Scientist: The target is a CBS domain protein from Propionibacteriales, possibly just one domain of it, and the design is a 70-residue minibinder.

Target sequence: MTLVREVMTAGPIGLPEDATLTDAAREMRSKNVGALFTFSDTGVRGMVTDRDIVVRGLAEGADPDTTPVQDVASESLVTVQASSSTDEAARLMQEQGVRRLPVVDGDEVVGLVSLEDLAAR

Starting binder: SDLSDEEDEFLIDVLLAYIVARNDDDDGESAAVEAIREFLAYFPDRAKESPEWAEIYQSLARLLERLEAS

Modelled complex:
């Protein structure tokens, strides 16, 4: 049995909620990730993807140098425990129609797992 | 539905190329036009597989139109 923590991308990789869409695109390239967490003063607030930036931002005419990343982010997160099996994570991704899940240890966000991470085992 | 890692890498490249092109105010068909066209050509069947992917395709087509109109 392989655990999610064994294959996930560790850490909550992300940006402050008021960082710009340009900041987010550059960070995605720098960290080689297609999704970032957004942070408020109290912790993780939401998540933004490269798709969100294109579809909800740029295509709608948003100026990427002034638009806060939180404007296109999602705040309702379906998560998986770091101690869950990779099979359970794959089932949850299928049920939710997503290819990535935030990974938590209790209530703390500790990483992100993707379908590609699950396949790499 | 989210993108695969390969699709993410390609889309992030497109995003960055578009951001550079917009900020430079260049009139030329630039790396952004080429990157968008390469993305759309590389993944043509994906637009049929899900509404989320079709929306990406339509969004990129809108960005291409803006670049070419300027």
């Amino acid at each position: 049995m392989t655990l999610v923590r064994e294959v996930m991308t560790a850490g909550p990789i992300g940006l402050p909620e008021d960082a710009t869409l340009t900041d987010a695109a550059r960070e995605m390239r720098s960290k080689n990730v297609g999704a970032l967490f957004t942070f408020s003063d109290t912790g993780v607030r939401g998540m933004v993807t490269d798709r969100d930036i294109v579809v909800r931002g740029l295509a709608e005419g948003a100026d990427p140098d002034t638009t806060p990343v939180q404007d296109v982010a999602s705040e309702s997160l379906v998560t998986v425990q770091a101690s869950s099996s990779t099979d359970e994570a794959a089932r949850l991704m299928q049920e939710q129609g997503v290819r990535r899940l935030p990974v938590v240890d209790g209530d703390e966000v500790v990483g992100l797992v993707s379908l590609e991470d699950l396949a790499a085992r | 539905s989210d993108l695969s890692d390969e699709e993410d890498e390609f889309l992030i490249d497109v995003l960055l190329a578009y951001i550079v092109a917009r900020n430079d105010d260049d009139d030329g068909e630039s790396a952004a036009v080429e990157a968008i066209r390469e993305f759309l050509a590389y993944f043509p069947d994906r637009a049929k597989e899900s509404p989320e992917w079709a929306e990406i395709y339509q969004s990129l087509a809108r960005l291409l139109e803006r670049l070419e109109a300027s």

What is the site like?

Colleague: It is mostly helical, with a hydrophobic patch around target Ile53, Val54 and Leu58 and charged residues such as Arg29, Asp50 and Arg51. The binder lays its first and third helices on it, and its N-terminal loop reaches target Arg99. Every structure and every shift in binding here is a computed prediction, with nothing measured.

Scientist: The first round makes four changes in the binder's first helix: p.Asp5Pro, p.Asp8Asn, p.Leu15Pro and p.Arg22Tyr. Asp5 lies against target Glu116, Asp8 pairs with target Arg100, Leu15 covers the hydrophobic patch, and Arg22 forms salt bridges with target Asp63 and Asp65. What happens?

Colleague: The variant is far less likely to bind, by the model, and has no reliable placement. Proline lacks the backbone NH a helix needs, so position 15 is a plausible culprit, though it isn't isolated.

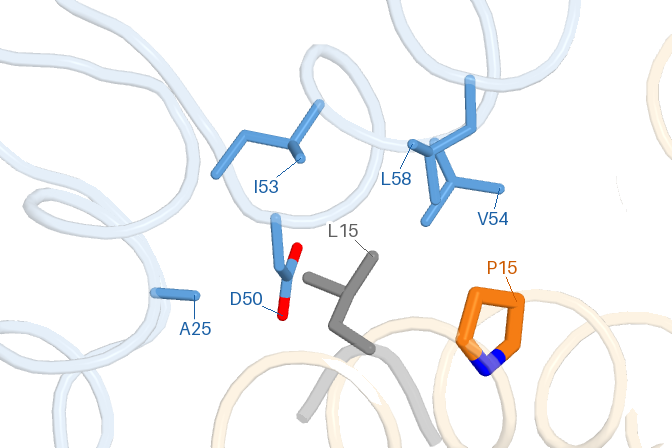
The p.Leu15Pro change near target Ala25, Asp50, Ile53, Val54 and Leu58, with the old side chain gray, the new one orange and target residues blue. These views use one predicted model apiece and draw its polar contacts as dashes; the text counts only contacts that most of the models share.

Scientist: What about p.Leu16Ala? This first-helix leucine rests on target Ala25, Arg26 and Arg29.

Colleague: It is predicted to destabilize the complex. Alanine reaches only target Arg29, and binder Asn23 loses its hydrogen bond to target Asp65. A methyl group probably covers too little of the arginines' nonpolar stems.

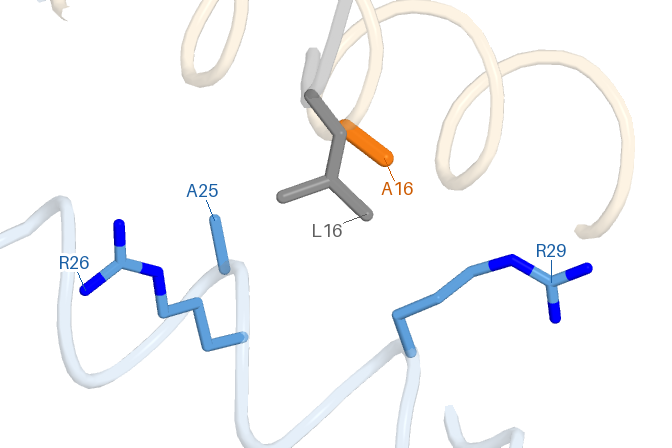
The p.Leu16Ala change beside target Ala25, Arg26 and Arg29.

Scientist: Next come p.Asp8Gly, p.Leu16Gln, p.Arg22Phe and p.Arg62Ala. Asp8 and Arg22 make salt bridges, Leu16 lies along the target's Arg29 helix, and third-helix Arg62 touches target Ala59.

Colleague: The set is predicted to be strongly deleterious. Gly8 and Phe22 make no salt bridges, though Phe22 still meets target Asp63 and Pro64. Gln16 hydrogen-bonds to the backbone of target Ala25, and Ala62 has no lasting contact. Lost charge pairs and a helix loosened by glycine could both contribute.

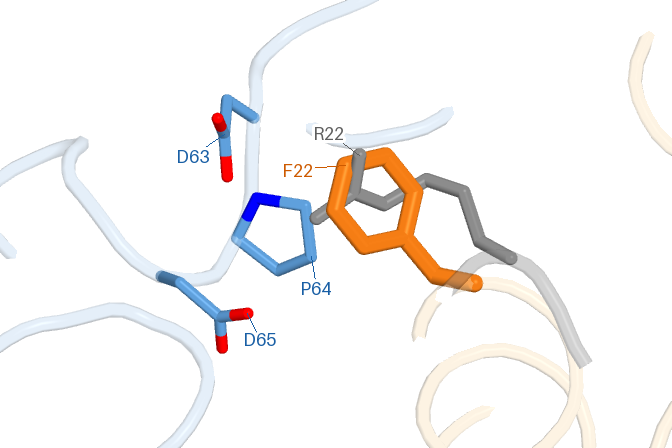
The p.Arg22Phe change beside target Asp63, Pro64 and Asp65.

Scientist: And p.Asn23Leu alone? Late in the first helix, Asn23 hydrogen-bonds to target Asp65.

Colleague: By the model, binding becomes much less likely. Leucine only grazes the aspartate. A nonpolar group may be unwelcome beside that carboxylate, but the contacts don't fully explain so large an effect.

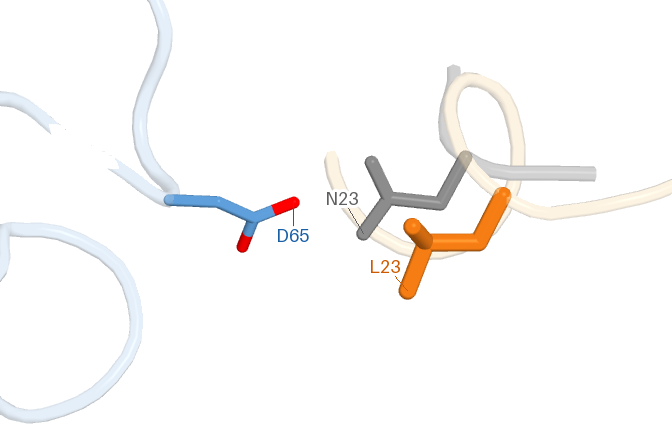
The p.Asn23Leu change beside target Asp65.

Scientist: Now p.Phe10Asn, p.Leu11Pro, p.Ile12Thr and p.Asn23His, all in the first helix. Phe10 has no regular partner, Leu11 touches target Asp50 and Val54, Ile12 meets target Met28, Arg29 and Asp50, and Asn23 has its hydrogen bond.

Colleague: Together they are predicted to destabilize the complex severely, leaving no trustworthy arrangement. Proline may distort the helix while threonine shrinks its nonpolar face.

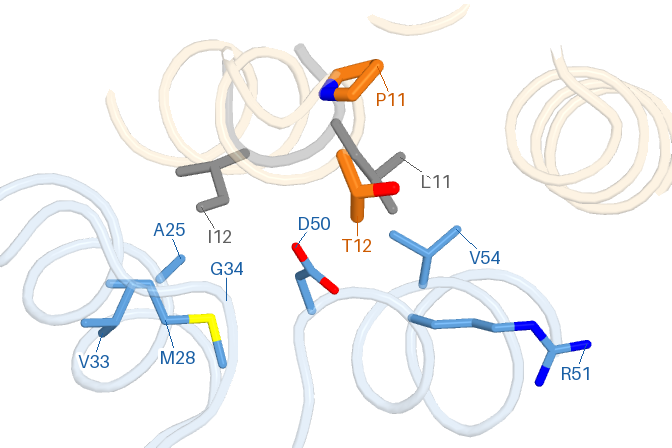
The p.Ile12Thr and p.Leu11Pro changes near target Met28, Asp50 and Val54.

Scientist: Then p.Ser4Val, p.Asp8Glu, p.Glu55Asp and p.Leu63Ala? Loop residue Ser4 brushes target Arg99 and Glu116, and Asp8 pairs with target Arg100. In the third helix, Glu55 pairs with target Arg51 and Leu63 touches target Leu58.

Colleague: This design is much less likely to bind, by the model, which cannot place it with confidence. Both acid swaps preserve charge but alter reach, which may matter, as may the smaller side chain at 63.

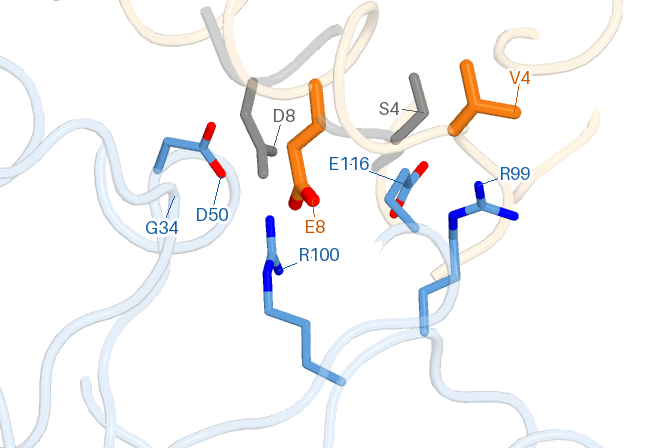
The p.Asp8Glu and p.Ser4Val changes, overlaid on the earlier pose, near target Gly34, Asp50, Arg99, Arg100 and Glu116.

Scientist: Another round combines p.Asp2Tyr, p.Asp13Gln, p.Ile56Gly and p.Arg66Asn. Asp2 hydrogen-bonds to target Arg99, Asp13 pairs with target Arg29, Ile56 leans on target Arg51, and Arg66 hydrogen-bonds to the backbone of target Leu58 and Ala59.

Colleague: The predicted effect is strongly deleterious, with no dependable binding mode. The loop and both contacting helices are altered at once, so the blame can't be assigned.

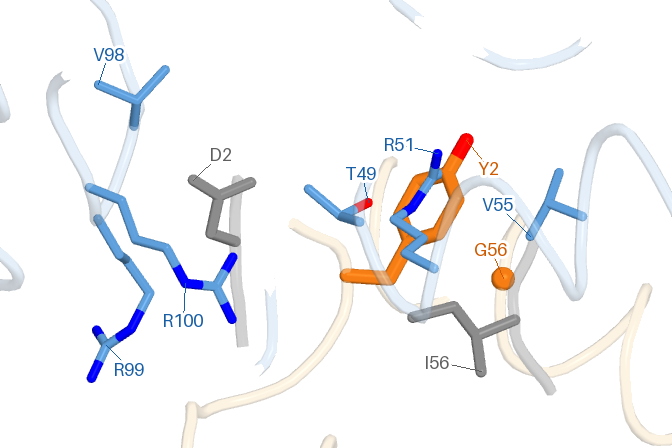
The p.Asp2Tyr and p.Ile56Gly changes, overlaid on the earlier pose, near target Arg51, Val55 and Arg99.

Scientist: What of p.Ser4Gly, p.Leu15Ser, p.Glu55Asn and p.Arg66Ile? Ser4 hardly reaches the target, Leu15 sits on the hydrophobic patch, Glu55 pairs with target Arg51, and Arg66 holds the target's backbone.

Colleague: They are predicted to destabilize the complex greatly, and the binder's position becomes uncertain. Small, polar serine probably cannot cover the patch as leucine does, though the other changes may share responsibility.

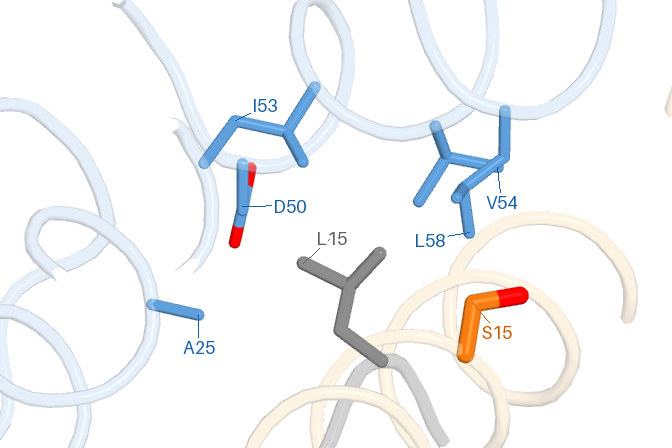
The p.Leu15Ser change near target Asp50, Ile53, Val54 and Leu58.

Scientist: Take p.Leu11Phe by itself. The leucine lies against target Asp50 and Val54.

Colleague: Binding is far less likely, by the model, and no convincing pose emerges. Hydrophobicity alone seems insufficient here, since a rigid ring may not fit where leucine does.

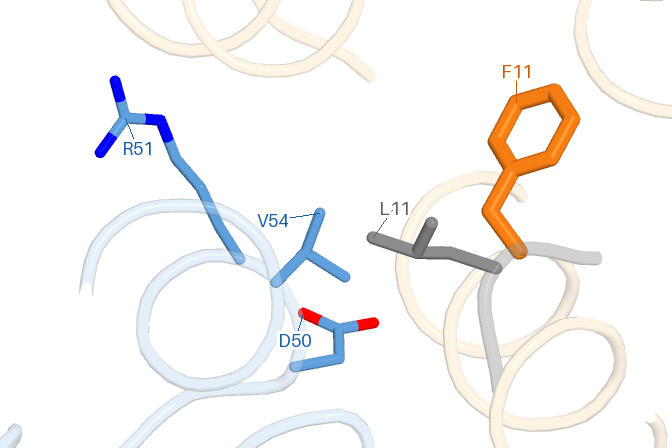
The p.Leu11Phe change, overlaid on the earlier pose, near target Asp50, Arg51 and Val54.

Scientist: And p.Asp2Ser? In the N-terminal loop, Asp2 rests against target Arg99 and shares hydrogen bonds with it.

Colleague: That is predicted to be highly deleterious. There is no reliable structure to explain it, but serine may be too short to hold the loop against the arginine.

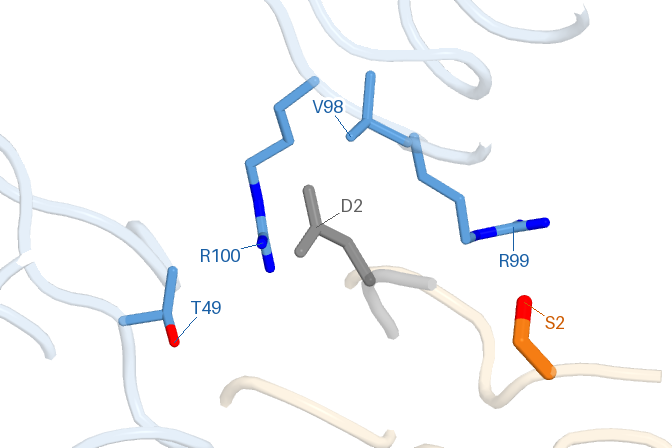
The p.Asp2Ser change, overlaid on the earlier pose, near target Thr49, Val98, Arg99 and Arg100.

Scientist: Still from the starting binder come p.Asp2Asn, p.Asp8Ser, p.Ser59Ala and p.Ala61Arg. Asp2 holds target Arg99, and Asp8 pairs with target Arg100 but sits close to target Asp50. In the third helix, Ser59 touches target Val55 and Ala61 has no stable contact.

Colleague: The combination is predicted to stabilize the complex, and all four carry forward in the best design so far. Ser8 hydrogen-bonds to target Asp50 and Arg100, plausibly relieving repulsion between acids. Binder Ala59 meets target Val54 and Val55, which should suit a methyl group. Asn2 stays on target Arg99, binder Ser1 gains a backbone hydrogen bond to that arginine, and Arg61 finds no partner. No single change can take the credit.

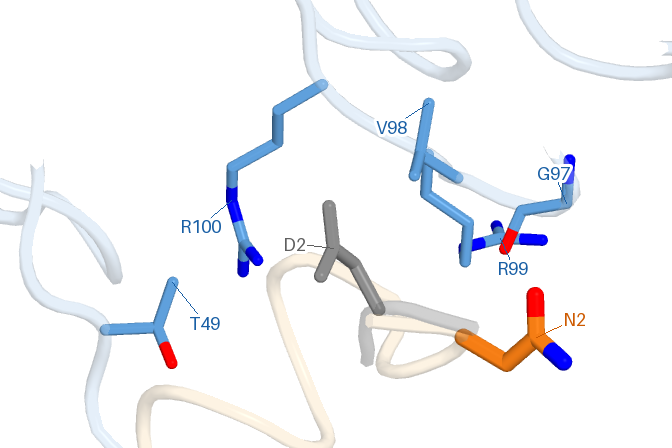
The p.Asp2Asn change near target Thr49, Gly97, Val98, Arg99 and Arg100.

Scientist: On that design, what does p.Ser4Pro do? The serine only skims target Arg99, Arg100 and Glu116.

Colleague: It makes binding less likely, by the model. Pro4 moves to target Asn32 and Val33, and Asn2 to target Thr9, while the N-terminal segment loses backbone hydrogen bonds to target Arg99 and Glu116. Proline's restricted backbone apparently redirects the loop in this setting.

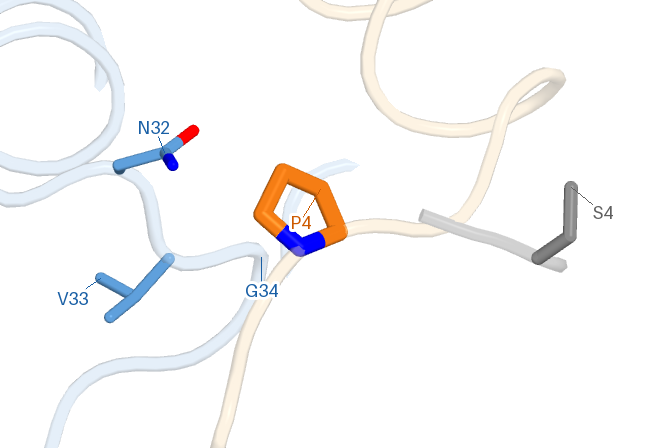
The p.Ser4Pro change near target Asn32, Val33 and Gly34, with the old binder overlaid on the new pose.

Scientist: How about p.Asp5Pro alone? Asp5 makes a backbone hydrogen bond to target Glu116, with their negative charges close together.

Colleague: It is predicted to be neutral and isn't kept. Proline still touches target Glu116, but hydrogen bonds from binder Ser1 to target Arg99 and binder Ser8 to target Arg100 disappear. Reduced repulsion may offset these losses, and a helix tolerates proline much better at its start than in its middle.

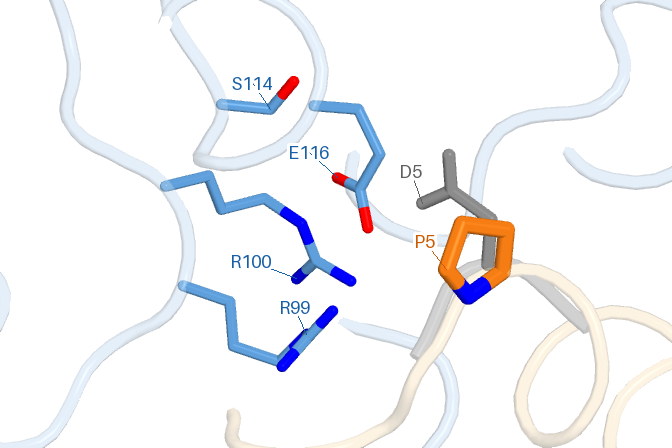
The p.Asp5Pro change near target Arg99, Arg100, Ser114 and Glu116.

Scientist: Next is p.Glu55Tyr. The glutamate forms a salt bridge with target Arg51 and touches target Val55.

Colleague: The change is predicted to be deleterious. Tyrosine keeps the valine contact but loses the salt bridge, and binder Leu60 leaves target Val54. The negative charge is probably what suits this position.

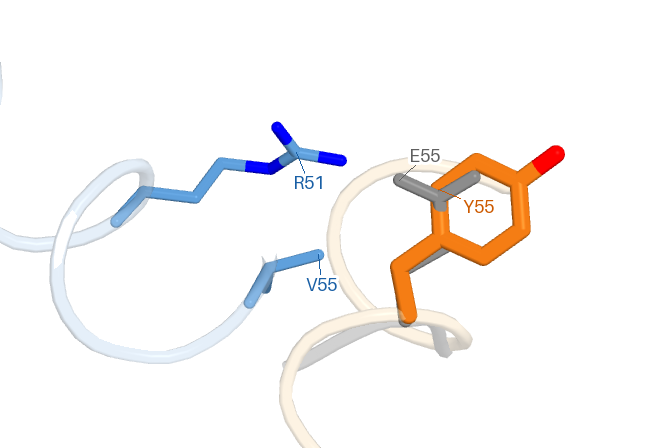
The p.Glu55Tyr change beside target Arg51 and Val55.

Scientist: And p.Ile19Leu? This first-helix isoleucine contacts target Thr22 and Pro64.

Colleague: It is predicted to destabilize the complex sharply. Leucine retains only target Pro64. The two side chains are isomers, so the position of the branch seems to matter more than bulk.

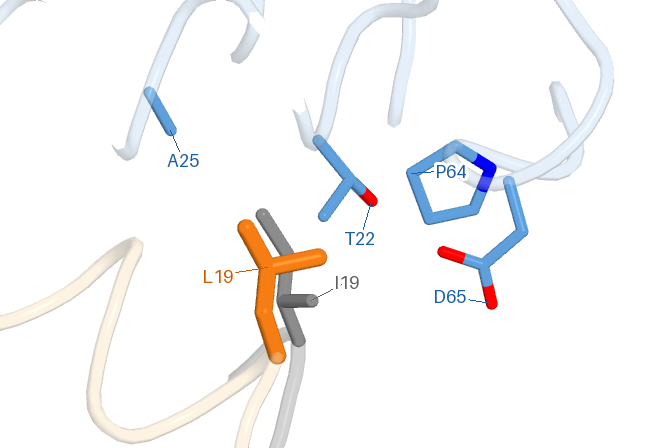
The p.Ile19Leu change near target Thr22, Ala25, Pro64 and Asp65.

Scientist: What about p.Asp27Pro? Asp27 is in the loop after the first helix, with no persistent target contact.

Colleague: The variant is more likely to bind, by the model, and becomes the best design so far. Proline has no target partner either, and binder Asn23 even loses its hydrogen bond to target Asp65, so contacts don't explain the gain. Perhaps proline stiffens the loop.

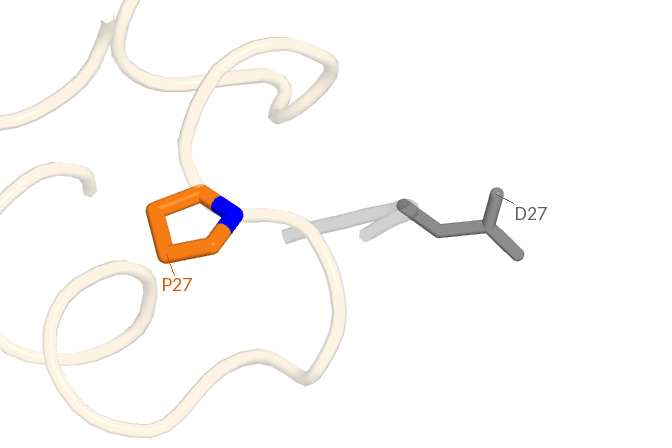
The p.Asp27Pro change, with the old binder overlaid on the new pose and no target residue near enough to draw.

Scientist: Now p.Ser4Pro, p.Asp5Pro, p.Val20Glu and p.Arg66Glu. Ser4 grazes the target, Asp5 here meets target Arg100 and Glu116, first-helix Val20 has no regular partner, and Arg66 hydrogen-bonds to the backbone of target Leu58 and Ala59.

Colleague: The set is predicted to be neutral, so it is left behind. Glu20 and Glu66 make no lasting contacts, Pro4 lies on target Arg99, and Pro5 on target Glu116. Binder Ser1 gains contacts with target Thr49 and Arg100, which may compensate for the losses. The effect of Pro4 seems to depend on its surroundings.

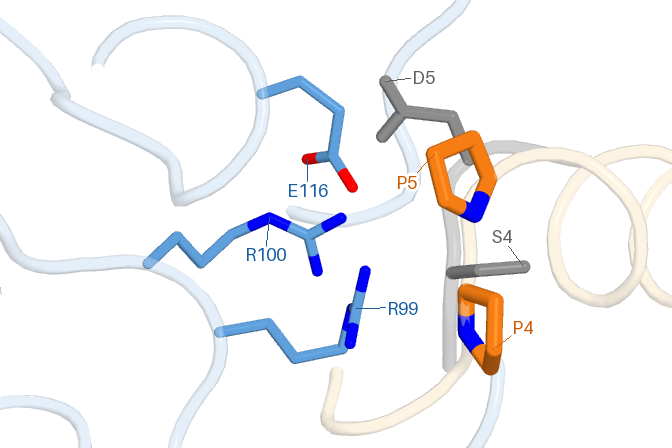
The p.Asp5Pro and p.Ser4Pro changes near target Arg99, Arg100 and Glu116.

Scientist: And p.Ser4Thr, p.Leu11Pro, p.Leu63Val and p.Arg66Glu? Ser4 makes only glancing contact, Leu11 sits on target Asp50 and Val54, and Leu63 and Arg66 both meet target Leu58.

Colleague: They are predicted to be severely deleterious, and the binder has no settled position. Proline within the first helix is the likeliest cause, although it isn't tested alone.

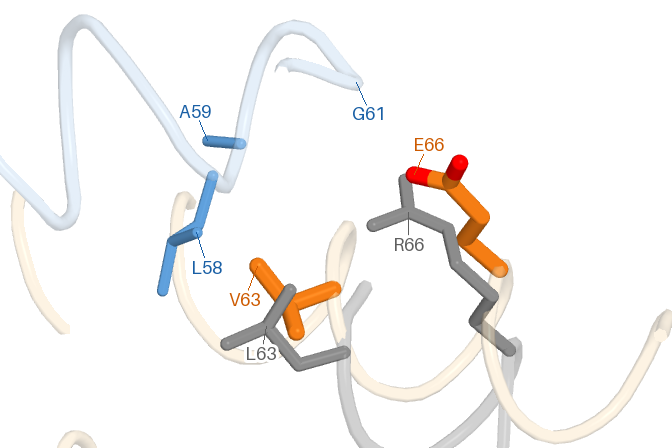
The p.Arg66Glu and p.Leu63Val changes near target Leu58, Ala59 and Gly61.

Scientist: Which design is best overall?

Colleague: The one carrying p.Asp2Asn, p.Asp8Ser, p.Asp27Pro, p.Ser59Ala and p.Ala61Arg. By the model, it is far more likely to bind than the starting design, and its interface is predicted with confidence.

Final binder: SNLSDEESEFLIDVLLAYIVARNDDDPGESAAVEAIREFLAYFPDRAKESPEWAEIYQALRRLLERLEAS

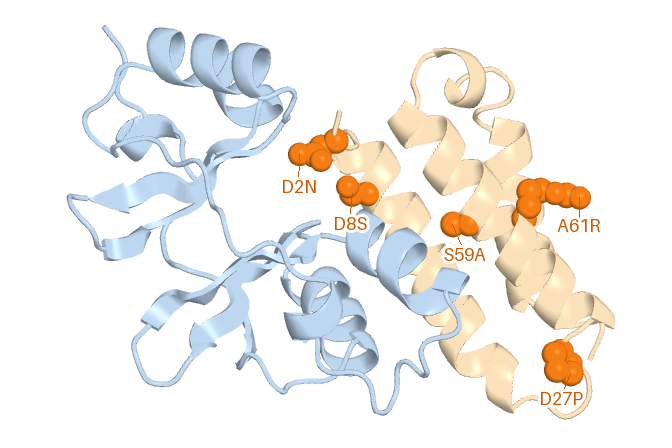
The whole final complex, with the target pale blue, the binder pale orange and side chains that differ from the start as orange spheres.

Scientist: So what does this target want from a binder?

Colleague: The predictions favor a closely fitted aliphatic face on the first helix: Leu11 and Leu15 around target Val54, Ile12 and Leu16 by target Arg29, and Ile19 against target Thr22 and Pro64. Single changes support positions 11, 16 and 19 most directly. Binder Ala59, Leu60 and Leu63 extend that face from the third helix.

Around it, they favor complementary polar groups, most clearly Glu55 opposite target Arg51. The modelled interface also pairs Asp13 with target Arg29 and Arg22 with target Asp63 and Asp65. It puts a small, uncharged Ser8 between target Asp50 and Arg100, and asparagine or aspartate at position 2 against target Arg99. Away from the interface, proline is favored at 27.

The predictions argue against prolines in the middle of the first helix, phenylalanine at 11, alanine at 16, leucine at 19 or 23, serine at 2, and tyrosine in place of the acid at 55.